Mutating a nanobody against an XRE family regulator

The site on this target, a DNA-binding XRE family transcriptional regulator from Rhodobacterales, posed a problem of mixed chemistry. Its helices and loops set greasy side chains beside charged ones, and burying the former can strip water from the latter, a cost that only suitable polar partners repay.

Target sequence: MRPDIILTPSDLAHVLKRRRKEFGVRQEELAGLFALSRFTVIAAESGEGDPKLSTVLKLVEALGLRLVAIPNVVADRLVLPDPPPPPPDHVDVDDADWEIGEGPQ

Starting nanobody: QVQLVESGGGLVQAGGSLRLSCAASGSVFSINVLGWYRQAPGKQRELVAAITSRGSRNYADSVKGRFTLSRDNAKNTVYLQMNSLKPEDTAVYYCNVLPYRSYWGQGTQVTVSS

Nothing was measured: all structures and effects on binding were predicted by a model. Each candidate was made from, and compared with, the best design up to that point, called the parent. The first parent had no reliable placement on the target. Residues are numbered sequentially along each chain, without an antibody numbering scheme.

Candidate 1. What Y59P/L98I did to predicted binding was reduce it. The binder lost an aromatic ring in CDR2 and gained a β-branched side chain in CDR3. Neither version docked convincingly, so contacts offered no explanation. The starting design remained the parent.

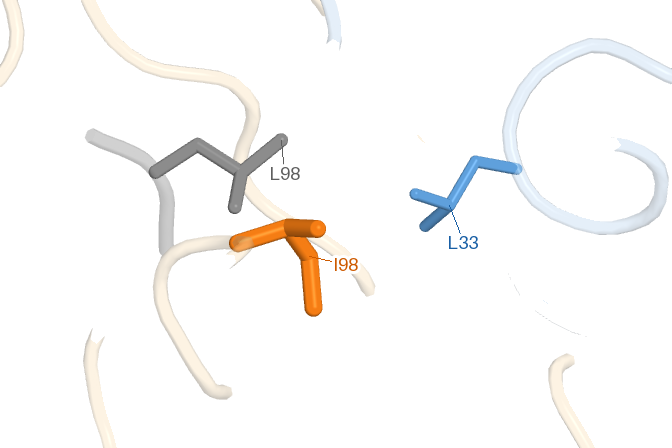
L98I near target L33, with the old binder laid onto the new pose; old side chains are gray, new ones orange and target residues blue. In every panel, a dashed line is a polar contact in that particular model; a bond that most other predictions lack is treated as absent in the text.

Candidate 2. One would expect Y100S/R101S to bind more tightly than the parent. Two bulky CDR3 residues became serines and the binder now settled on the target, although neither serine touched it consistently. Removing bulk or positive charge may have let neighbouring residues approach. The pair was carried forward.

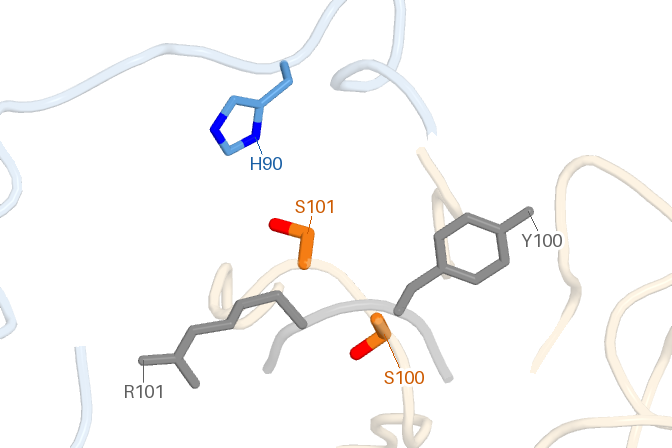
Y100S/R101S near target H90, with the old binder laid onto the new pose.

Candidate 3. For N58Y/L98R, predicted binding was much lower. In the parent, binder N58 in CDR2 lay against target L33 and F34, while binder L98 in CDR3 nestled among target R19, E22, F23 and L63. The variant had no dependable placement. A charge in that partly greasy hollow could have been costly, as could a ring at 58.

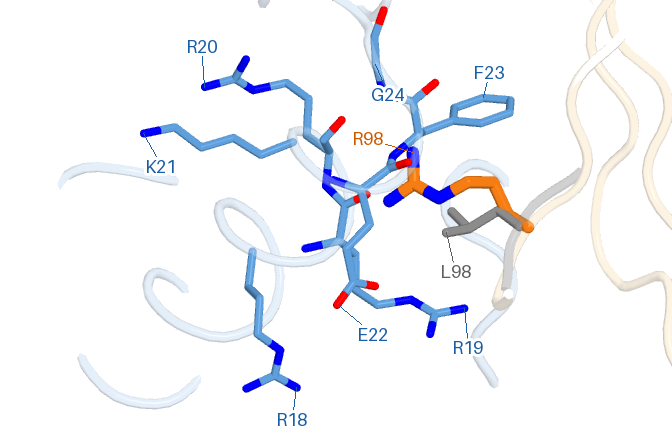
L98R beside target R19, E22 and F23, with the variant laid onto the parent's pose.

Candidate 4. With N58F in place, predicted binding was weaker than for the parent. A phenyl ring might seem a natural partner for target L33 and F34, but the binder no longer docked clearly. There was probably too little room where the asparagine had been.

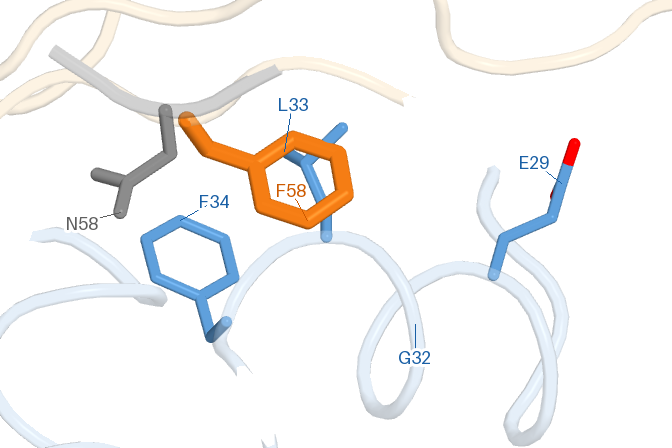
N58F beside target G32, L33 and F34, with the variant laid onto the parent's pose.

Candidate 5. The V33T/R54E variant sharply reduced predicted binding. Binder V33 in CDR1 had rested on target F23, and binder R54 in CDR2 on target E61. One mutation put a hydroxyl at a nonpolar contact and the other brought like charges together. Either could explain why the placement became uncertain.

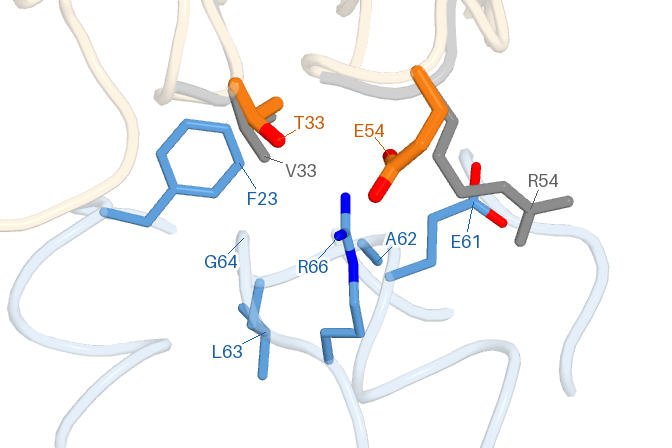
V33T/R54E near target F23 and E61, with the variant laid onto the parent's pose.

Candidate 6. One would expect L98V to bind far more weakly than the parent. This single mutation kept the binder's side chain hydrophobic, yet left no trustworthy complex. Valine is shorter and branches closer to the backbone, suggesting that leucine's reach and shape mattered against target F23 and L63.

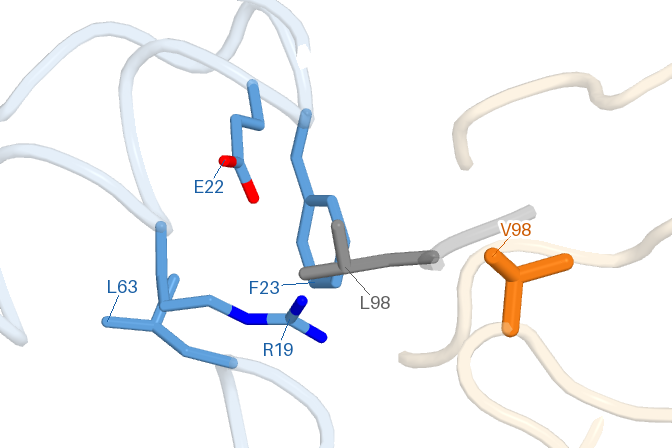
L98V with target R19, E22, F23 and L63.

Candidate 7. For Y59W/Y103L, predicted binding was lower. Binder Y59 had only grazed target L33, and binder Y103 in CDR3 had only grazed target V91. The variant could not be placed with confidence, a result those slight contacts did little to explain.

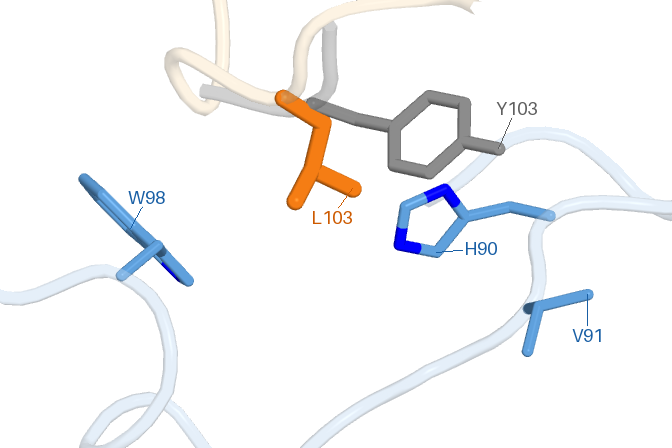
Y103L near target H90, V91 and W98, with the variant laid onto the parent's pose.

Candidate 8. With S56R/L98Y in place, predicted binding was much weaker than for the parent. Binder S56 in CDR2 had brushed target E61, so arginine might have offered a salt bridge, but no clear docking emerged. Tyrosine may have been too large for the space binder L98 filled, though the two effects could not be separated.

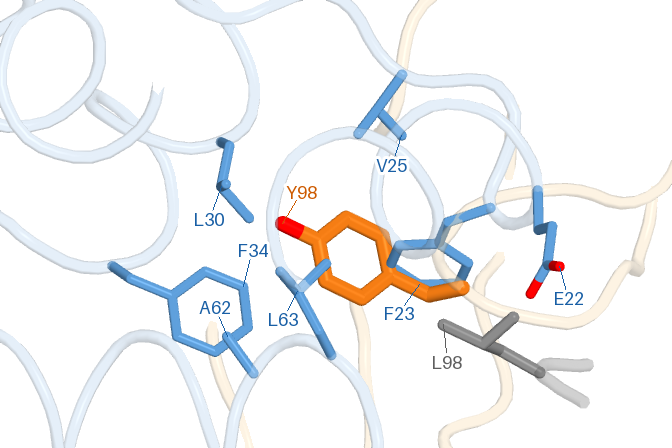
L98Y among target E22, F23, V25 and L63, with the variant laid onto the parent's pose.

Candidate 9. What T52I/Y59N did to predicted binding was cut it substantially. Binder T52 in CDR2 had sat against target F34 and E61 and hydrogen-bonded to the latter, which isoleucine's side chain cannot do. That plausibly contributed to the unsettled placement, although binder Y59 and its light touch on target L33 changed too.

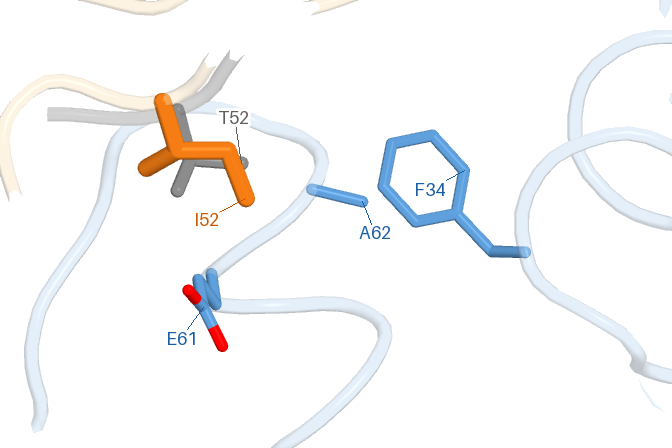
T52I beside target F34, E61 and A62, with the variant laid onto the parent's pose.

Candidate 10. One would expect Y59D to bind more weakly than the parent. The binder's tyrosine had made only marginal contact with target L33, yet the aspartate variant docked ambiguously. A carboxylate may have been unwelcome near that leucine, but the contacts did not establish a cause.

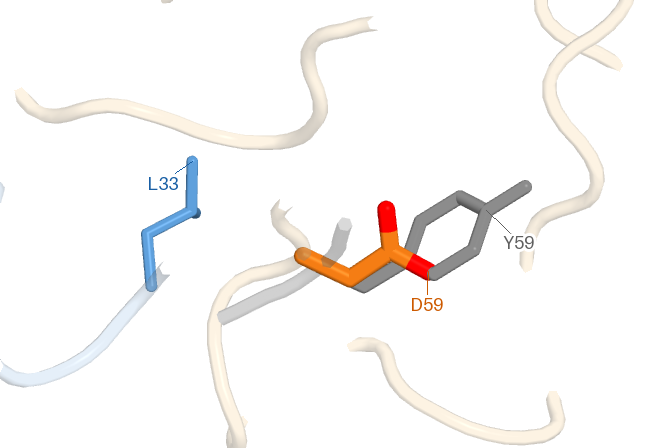
Y59D near target L33, with the variant laid onto the parent's pose.

Candidate 11. For S56R/S102G, predicted binding was lower. Binder S102 in CDR3 had made no lasting contact, and binder S56 lay at the edge of target E61. Arginine at 56 again came without a reliable complex. Its length may have outweighed its complementary charge, though it was never tested alone.

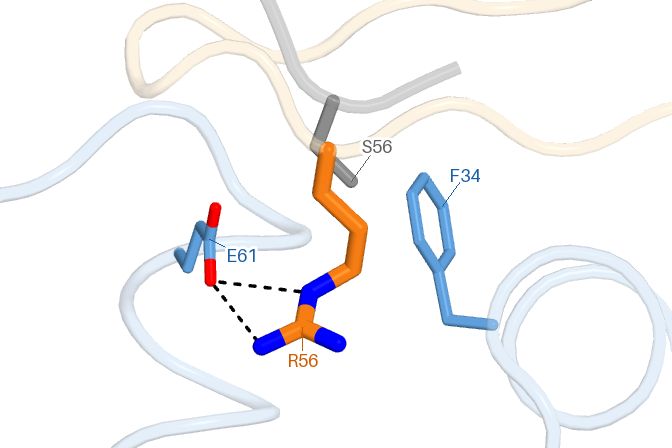
S56R with target F34 and E61.

Candidate 12. With V33I/Y103F in place, predicted binding was far weaker than for the parent, and the docking was unresolved. Binder V33, against target F23, gained one carbon, while binder Y103, skimming target V91, lost its hydroxyl. Crowding at the phenylalanine was one possible cause, but neither mutation was isolated.

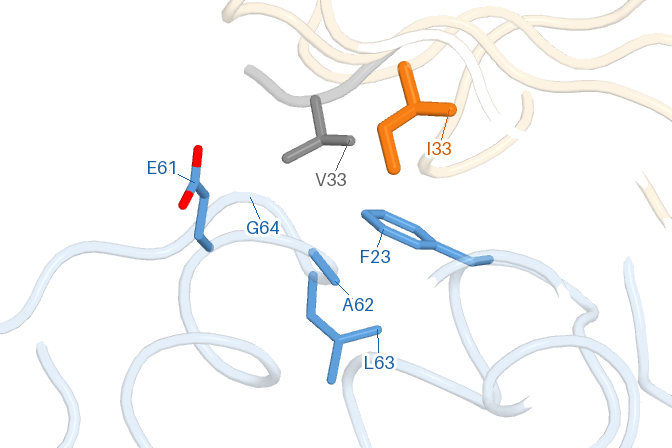
V33I with target F23, A62 and L63.

Candidate 13. What N58G did to predicted binding was improve it. Glycine only brushed target L33 and F34, where asparagine had packed, and the binder shifted. Binder Y59 gained a backbone-to-backbone hydrogen bond with target L33, framework K64 bonded to the backbone of target G32, and binder P99 met target R19. In exchange, binder Y37 lost its hydrogen bond to the backbone of target F23, and binder L47 lost its packing on target V25 and its backbone bond to target E29. Removing the side chain seemingly let the backbones approach, consistent with the setbacks for rings at 58. This became the parent.

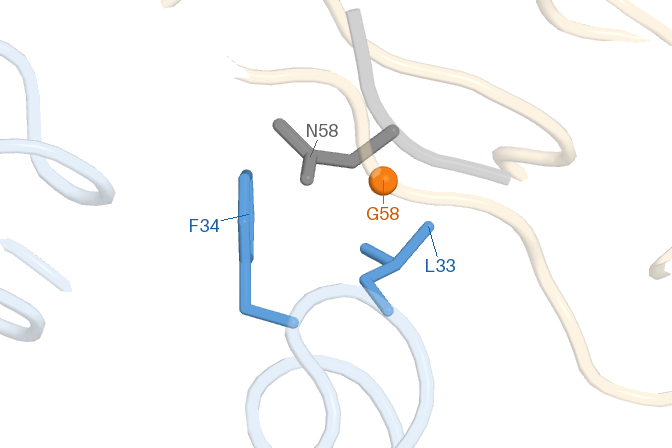
N58G with target L33 and F34.

Candidate 14. One would expect T52V to bind far more weakly than the parent. Valine nearly matches threonine in shape but has a methyl in place of the hydroxyl. With this change alone the binder lost its defined placement, which suggested that the hydrogen bond to target E61 mattered and that packing on target F34 was insufficient.

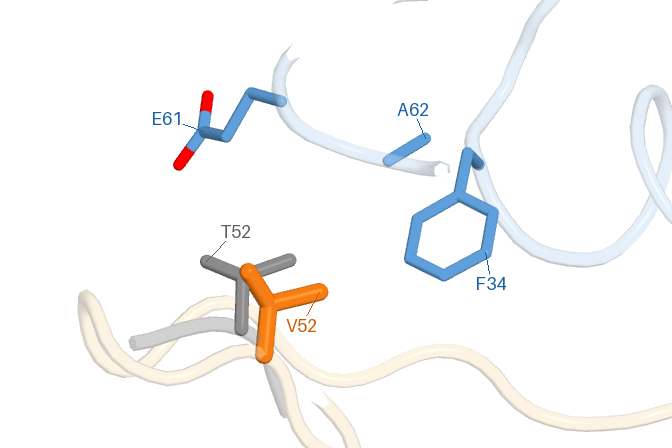
T52V with target F34, E61 and A62.

Candidate 15. For S56T/S102G, predicted binding was higher, and the binder shifted again. In this parent, binder S56 hydrogen-bonded to target E61. Threonine kept that bond and added packing on target F34, plausibly through its extra methyl. Binder position 102 made no persistent contact before or after, though glycine could have helped by altering the loop. Both mutations were kept.

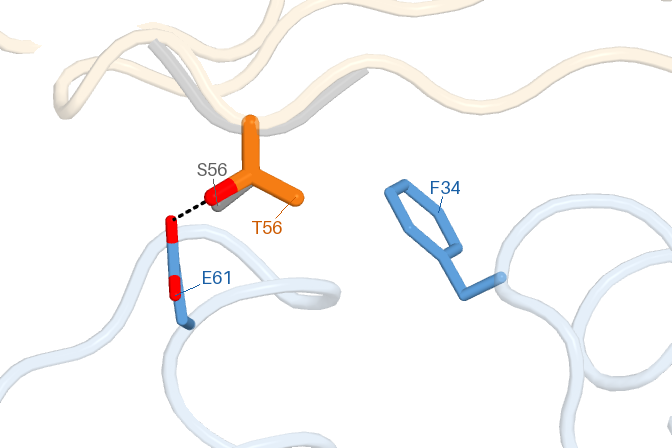
S56T with target F34 and E61.

Candidate 16. With R57A/Y59S in place, predicted binding was stronger than for the parent. In CDR2, binder R57 had grazed target F34, whereas alanine grazed target L33. Binder S59 lightly touched target G32 and L33, without the backbone hydrogen bond seen with Y59. The contacts did not account for the gain, though shedding bulk may have eased the fit. This became the parent.

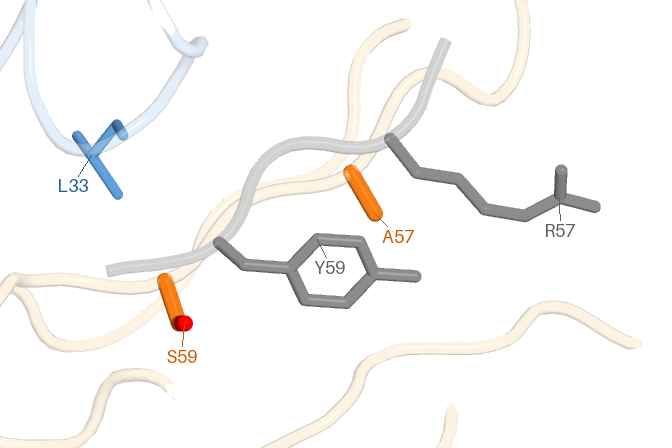
R57A/Y59S near target L33.

Candidate 17. What L34V did to predicted binding was essentially nothing. Neither side chain at this CDR1 position had sustained contact with the target. Elsewhere, binder R45 gained a salt bridge with target D89 while binder R54 lost one with target E61, changes that may have cancelled. The parent was retained.

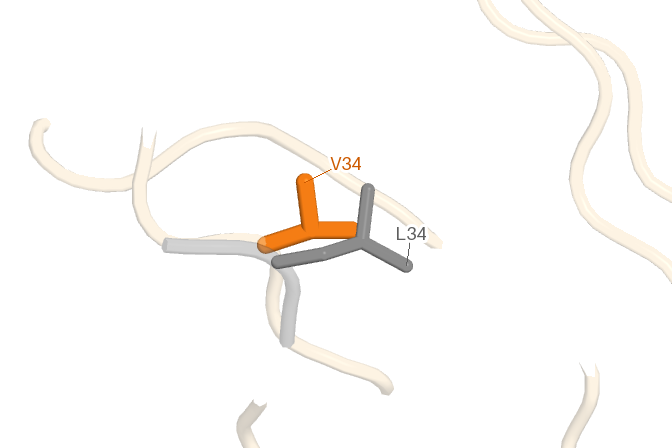
L34V, with no target residue close enough to be drawn.

The best design was candidate 16, carrying S56T/R57A/N58G/Y59S/Y100S/R101S/S102G. Its predicted binding was far better than that of the start, although the modelled interface was only moderately certain.

Final nanobody: QVQLVESGGGLVQAGGSLRLSCAASGSVFSINVLGWYRQAPGKQRELVAAITSRGTAGSADSVKGRFTLSRDNAKNTVYLQMNSLKPEDTAVYYCNVLPSSGYWGQGTQVTVSS

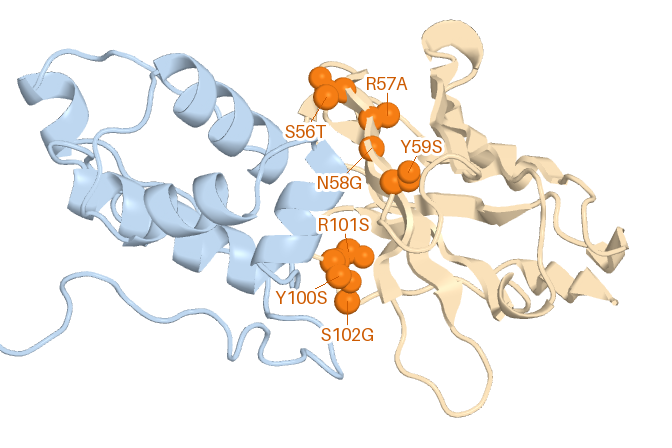
The whole final complex, with the target pale blue, the binder pale orange and side chains that differ from the start as orange spheres.

The predictions favored a nonpolar cluster around target F23, made of binder V33, L98 and P99, with the proline also lying against target R19 and E22. Leucine appeared to be the preferred shape at 98: even valine alone was strongly disfavored, and every candidate that altered 98 or 33 fell behind.

At target E61, they favored small hydroxyl-bearing residues and a nearby positive charge. Binder T52 and T56 supplied hydrogen bonds, T52 also packed on target F34, and binder R54 formed a salt bridge. Along target G32 and L33, they favored glycine at binder position 58, with alanine and serine as a pair on either side. The framework contributed here too, with binder L47 on target L33 and binder K64 bonded to the backbone of target G32. Small residues at binder positions 100 to 102 accompanied gains without themselves gripping the target.

The changes to avoid, on these predictions, were removing the hydroxyl at binder position 52, shortening L98, and placing a ring at 58 or aspartate at 59. Arginine at 56 and glutamate at 54 also looked unfavorable, though each was seen only alongside another mutation.